Target, a C-type lectin domain-containing protein: FADSTCPGCPDQWLGYRSSCYFFSKMKKDWSSSQDSCSAEGSHLLVISDASKMDLFKQMYTDTYWIGLRNKNGTAWTWEDGSKLNNTKVLSNSPVQHCGVLVKGVLQASSCEVPLPWICEKSLK

Starting design, an 88-residue minibinder: GLTEEEKKQRRKEYEEDIEALITAIELSIQYAISLMREFLEKVKNGSPIEEIEEVLRRLERILREIAEDLKFLIKMMREFLEFLRENG

Predicted structure:
Amino acid sequence: FADSTCPGCPDQWLGYRSSCYFFSKMKKDWSSSQDSCSAEGSHLLVISDASKMDLFKQMYTDTYWIGLRNKNGTAWTWEDGSKLNNTKVLSNSPVQHCGVLVKGVLQASSCEVPLPWICEKSLK
Amino acid sequence: GLTEEEKKQRRKEYEEDIEALITAIELSIQYAISLMREFLEKVKNGSPIEEIEEVLRRLERILREIAEDLKFLIKMMREFLEFLRENG
Repeated sequence: FADSTCPGCPDQWLGYRSSCYFFSKMKKDWSSSQDSCSAEGSHLLVISDASKMDLFKQMYTDTYWIGLRNKNGTAWTWEDGSKLNNTKVLSNSPVQHCGVLVKGVLQASSCEVPLPWICEKSLK
Repeated sequence: GLTEEEKKQRRKEYEEDIEALITAIELSIQYAISLMREFLEKVKNGSPIEEIEEVLRRLERILREIAEDLKFLIKMMREFLEFLRENG
């Protein structure tokens, strides 16, 4: 049990600038992954700026759920309400509505597939 | 007429889109296989019937999605083939 009396990131979380990031080792579907982040006072990763995109693009990673969804099949949006500017999601199917990060690229997958996930929260 | 640069860009886009769909199908199939095994495991362990029924419902849903993805994959491959025929 972590005694986090300082303003740093919780145990097992990685700090970068003013945010903390958690890379799960467990796999859950998209909504359960989001619930897991919420239980920690966080949310699935949102990548709405270029420096953050560059950070995650350069990491060698397998597939992770992120906070990106295409509700009702109309538009991809970040869970914080931000829109994708010039970022492309490789959305290749009428039935894949949840966003994944695959080797630095935004893709779609079935929301029911269990995958590891990335949580994010601000320091403070 | 597309330029040679435009042809290269469009080909790359087709290749990337098809590769991404293959990756998504692979993940869905792996999940479907895990549900098939979970069904048997829960039956062997005497799990509540409602839990076993839920595993089957999840399997049915993902199999329907895989079927749609496979149809879409063929559609994308046909479109790419037509592009190659016209611009190759």

The site lay mostly on the target's loops, Lys88 to Gln96 and Ser110 to Leu115, with a short stretch of strand around Gln107. Binder helix 1 ran from the target's Lys88 past Leu90 and Gln107 to its hydrophobic Val113, Pro114 and Leu115. Helix 2 faced the target's largely polar Asn92 to Gln96 segment, along with Ser110 and Glu112. All structures and binding outcomes here were predicted computationally, and none was measured.

## Round 1: M76L

Variant M76L had a predicted affinity similar to that of the parent sequence, the best design so far, and was not kept. Binder Met76, on helix 2, had rested against target Asn92, whereas leucine made no lasting contact. That contact therefore seemed to contribute little.

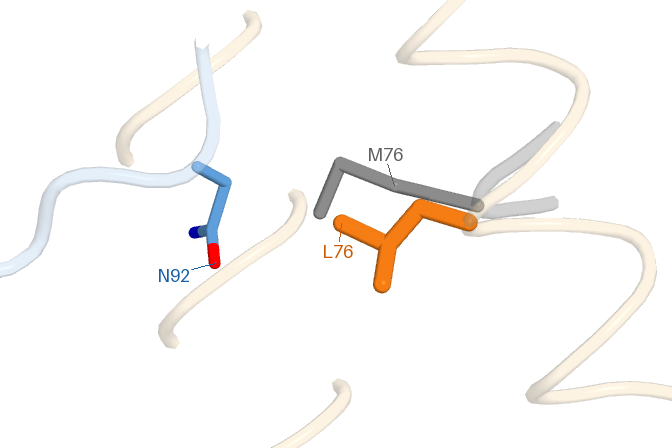
M76L beside target Asn92, with the old side chain in gray, the new one in orange and the target in blue. Throughout, dashed lines are the polar contacts of just the one model drawn; the description keeps to bonds found in a majority of the models.

## Round 2: A20T

The A20T variant's modelled grip on the target was looser than before. On helix 1, threonine lay against target Leu90 and Gln107 just as alanine had, but binder Asp17 lost its salt bridge to target Lys88. The branched side chain may have been too bulky for this close approach.

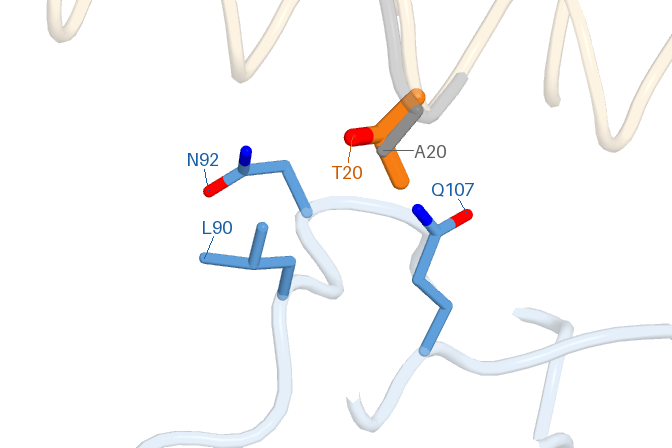
A20T with target Leu90, Asn92 and Gln107.

## Round 3: A24I

The A24I variant was expected to bind less avidly than the parent sequence. Binder Ala24, on helix 1, had only grazed target Gln96 and Ala108, while isoleucine reached Val100, Val102 and Gln107. The binder shifted, gaining some contacts but parting its Ala20 from target Leu90 and its Glu68 from target Val95. The extra bulk apparently displaced it from a better seat.

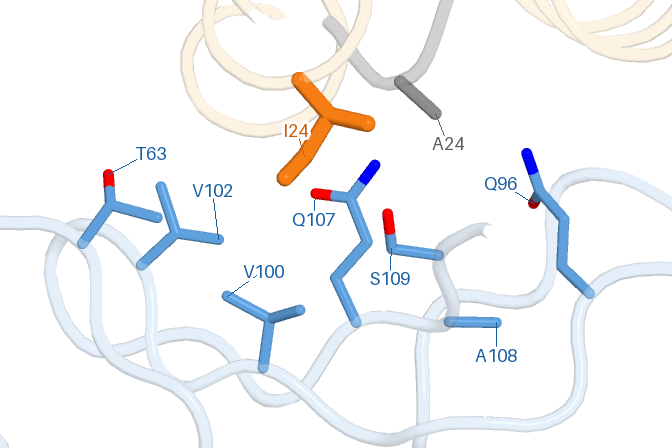
A24I among target residues including Gln96, Val100, Val102 and Gln107.

## Round 4: D17E+A20E+A24L

Predicted affinity for D17E+A20E+A24L was far lower than for the parent sequence. Binder Asp17 had paired with target Lys88, and binder Ala20 had sat against Leu90 and Gln107, but the variant could not be placed reliably. Enlarging both alanines plausibly crowded helix 1, although no edit could be singled out.

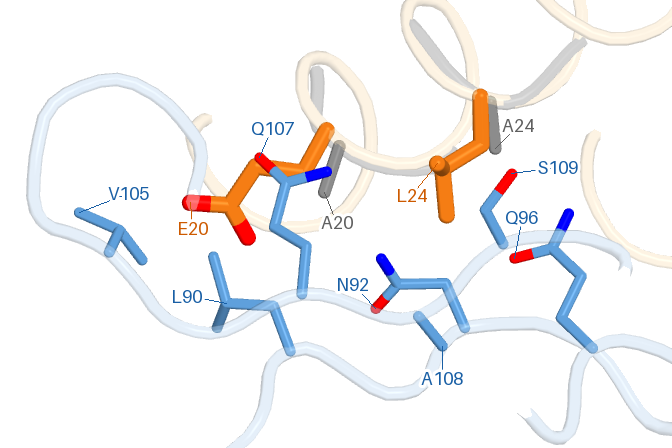
A20E and A24L, laid onto the parent's pose, near target Leu90, Gln96 and Gln107.

## Round 5: Y31R

The Y31R variant's computed grip was far looser than before. Binder Tyr31, on helix 1, had covered target Glu112, Val113 and Pro114, and with arginine no dependable binding mode emerged. A possible charge pair with Glu112 seemed a poor substitute for an aromatic ring on this largely nonpolar patch.

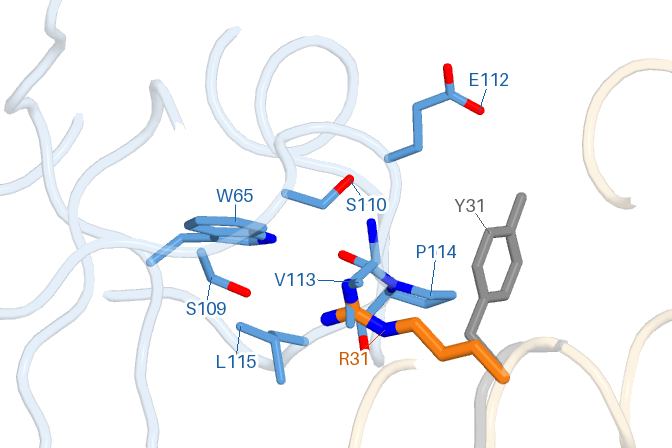
Y31R, laid onto the parent's pose, near target Glu112, Val113, Pro114 and Leu115.

## Round 6: A24V+R58Q+D69S

The A24V+R58Q+D69S variant was predicted to bind far less avidly than the parent sequence. On helix 2, binder Asp69 had hydrogen-bonded to target Ser93 and Gln96, whereas serine bonded to Asn92 and Gln96. Binder Val24 met target Gln107, and position 58 still only skimmed target Glu112. As with A24I, the binder moved and its Ala20 left target Leu90. Bulk at 24 and the altered hydrogen bonds were both plausible causes.

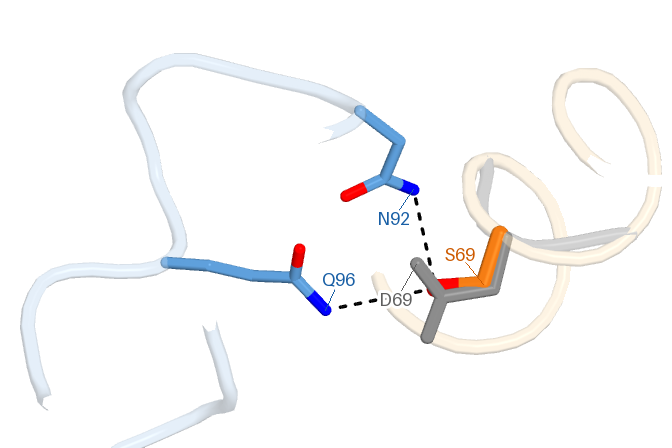
D69S with target Asn92 and Gln96, the old binder laid onto the new pose.

## Round 7: T23L+Y31V+E65H

Variant T23L+Y31V+E65H had a far lower predicted affinity than the parent sequence. In the parent, binder Thr23 had brushed target Gln107, Tyr31 had covered the target's Pro114 patch, and Glu65 on helix 2 had engaged target Val95 and Ser110. The variant gave no trustworthy pose. Round 5 made the loss of tyrosine a suspect, but the three effects could not be separated.

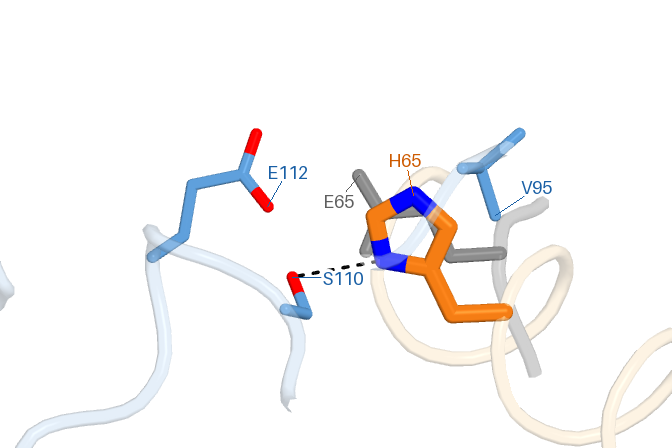
E65H with target Val95, Ser110 and Glu112.

## Round 8: E65K+F72D+M76L

With E65K+F72D+M76L, the modelled grip was looser than before. Binder Lys65 gave up the hydrogen bond to target Ser110 but replaced a like-charge approach to Glu112 with a salt bridge. Binder Phe72 had lain across target Asn92, Ser93 and Pro114's distant counterpart Pro94, all of which aspartate scarcely reached, and Leu76 only grazed Asn92. The lost packing may have outweighed the new charge pair.

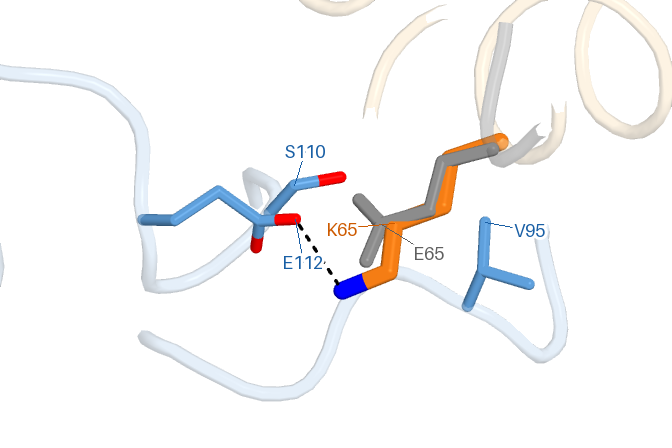
E65K with target Val95, Ser110 and Glu112.

## Round 9: Y31T

The Y31T variant was expected to bind less avidly than the parent sequence. Threonine kept contact with target Val113 and Pro114 but lost Glu112. Gains elsewhere, including a salt bridge from binder Arg58 to target Glu112, did not compensate, suggesting that the breadth of the ring mattered.

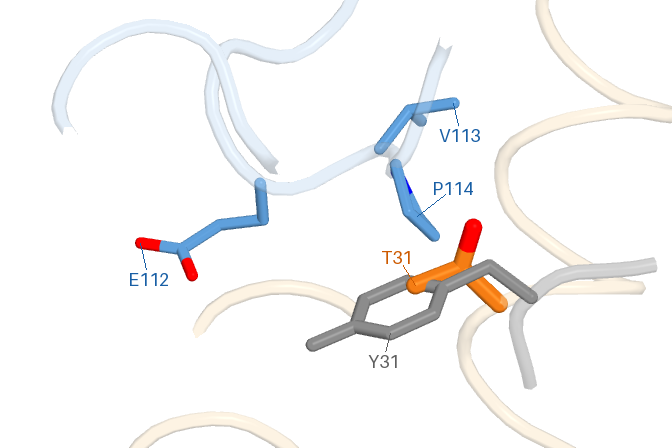
Y31T with target Glu112, Val113 and Pro114.

## Round 10: E16Q

Predicted affinity for E16Q was similar to that of the parent sequence, which stayed in place. Glutamate and glutamine alike only brushed target Leu90 from the edge of helix 1, so the charge there appeared unimportant.

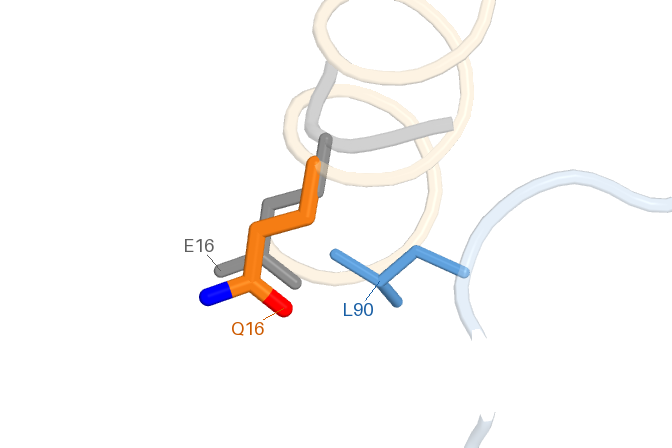
E16Q beside target Leu90.

## Round 11: E65H

The E65H variant's predicted grip was tighter than before, and it became the parent sequence. Histidine preserved the contact with target Val95 and the hydrogen bond to Ser110, and also leaned against that serine. It removed a negative charge from beside target Glu112, probably easing repulsion. In hindsight, round 7's loss likely involved its other edits.

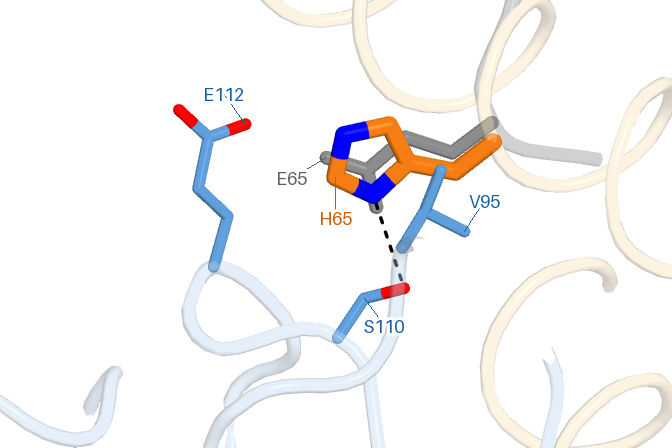
E65H among target Val95, Ser110 and Glu112.

## Round 12: D17Y+F72S+M76L

The D17Y+F72S+M76L variant was predicted to bind more avidly than the parent sequence, and all three edits were carried forward. Binder position 17 traded its salt bridge with target Lys88 for tyrosine packing against Leu90 and Ser91. Binder Ser72 surrendered most of phenylalanine's contact with target Asn92 to Pro94, and Leu76 grazed Asn92, where this parent's methionine had no stable contact. A backbone hydrogen bond between binder Ala20 and target Gln107 also disappeared. Covering hydrophobic Leu90 was a plausible source of the gain, but D17Y was never tested alone.

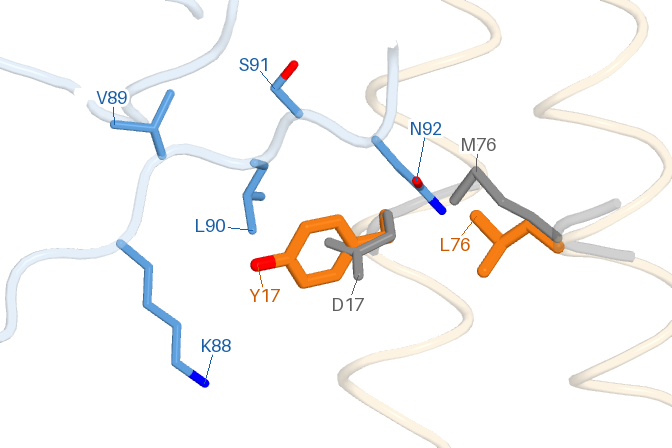
D17Y and M76L with target Lys88 through Asn92.

## Round 13: L21G+R61N+H65K

Variant L21G+R61N+H65K had a computed affinity similar to the parent sequence's and was not adopted. Binder Arg61's salt bridge to target Glu112 was lost, while Lys65 formed one and let go of target Ser110. Glycine removed binder Leu21's faint contacts with target Asn92 and Gln96, and binder Ser72 gained a hydrogen bond to the Asn92 backbone. Gains and losses may have cancelled.

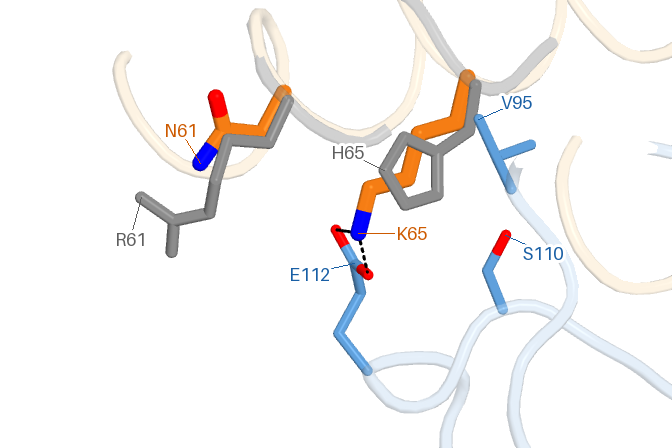
H65K and R61N with target Val95, Ser110 and Glu112.

## Round 14: E13D

The E13D variant's modelled grip was no tighter or looser than before, so the parent sequence stood. Binder Glu13, on helix 1, had formed a salt bridge with target Lys88, and the shorter aspartate did too. Either acid apparently had enough reach.

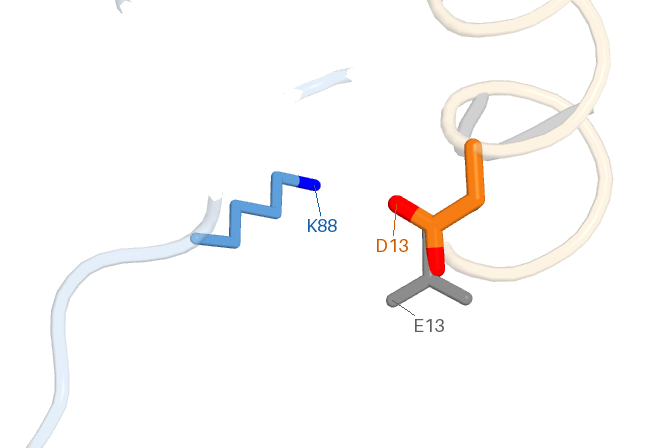
E13D beside target Lys88.

## Round 15: A20G

The A20G variant was expected to bind less avidly than the parent sequence. Without its methyl group, binder position 20 lost target Leu90 and hardly reached Gln107. That small contact probably mattered, and glycine may also have destabilized the helix.

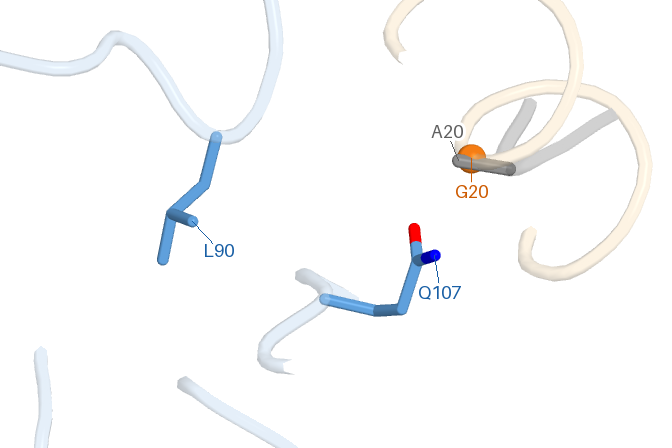
A20G with target Leu90 and Gln107.

## Round 16: A20Q

Predicted affinity for A20Q was far lower than for the parent sequence. Glutamine still met target Leu90 and Gln107, but binder Tyr17 lost target Ser91, while binder Thr23 picked up target Val102. Crowding was a reasonable inference, though these modest changes did not explain so large a drop.

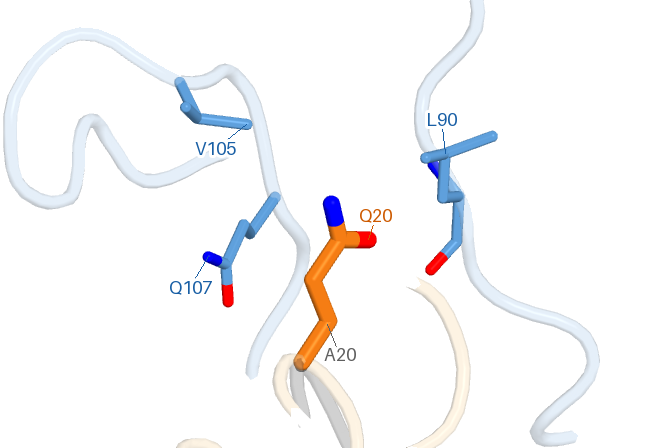
A20Q with target Leu90, Val105 and Gln107.

## The final design and the target's preferences

The best design came from round 12 and carried D17Y+E65H+F72S+M76L. It had a confidently modelled interface and was predicted to bind far better than the starting design.

Final sequence: GLTEEEKKQRRKEYEEYIEALITAIELSIQYAISLMREFLEKVKNGSPIEEIEEVLRRLERILRHIAEDLKSLIKLMREFLEFLRENG

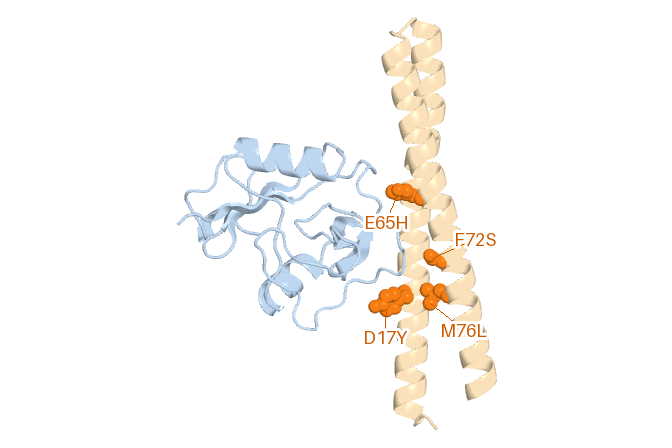
The final complex, with the target in pale blue, the binder in pale orange and side chains that differ from the start as orange spheres.

On binder helix 1, the predictions favored two alanines flanked by two aromatic rings. Ala20 suited target Leu90 and Gln107 better than glycine, threonine or glutamine did, and every variant that enlarged Ala24 fared worse. So did every variant that removed Tyr31 from target Glu112, Val113 and Pro114. Tyr17 over target Leu90 and Ser91 was favored as part of a combination, and either acid at binder position 13 served target Lys88.

On helix 2, they favored histidine over glutamate at 65, keeping the hydrogen bond to target Ser110 without a like charge beside Glu112. The final interface also paired binder Arg61 with target Glu112 and binder Asp69 with target Ser93 and Gln96, though neither was edited alone. Binder Leu27 and Glu68, against target Leu115 and Val95 respectively, went untested. Binder positions 16 and 76 tolerated conservative edits, and a ring at 72 was not essential. The changes to avoid, by these predictions, were added bulk at 20 or 24, glycine at 20, loss of the ring at 31 and a negative charge at 65.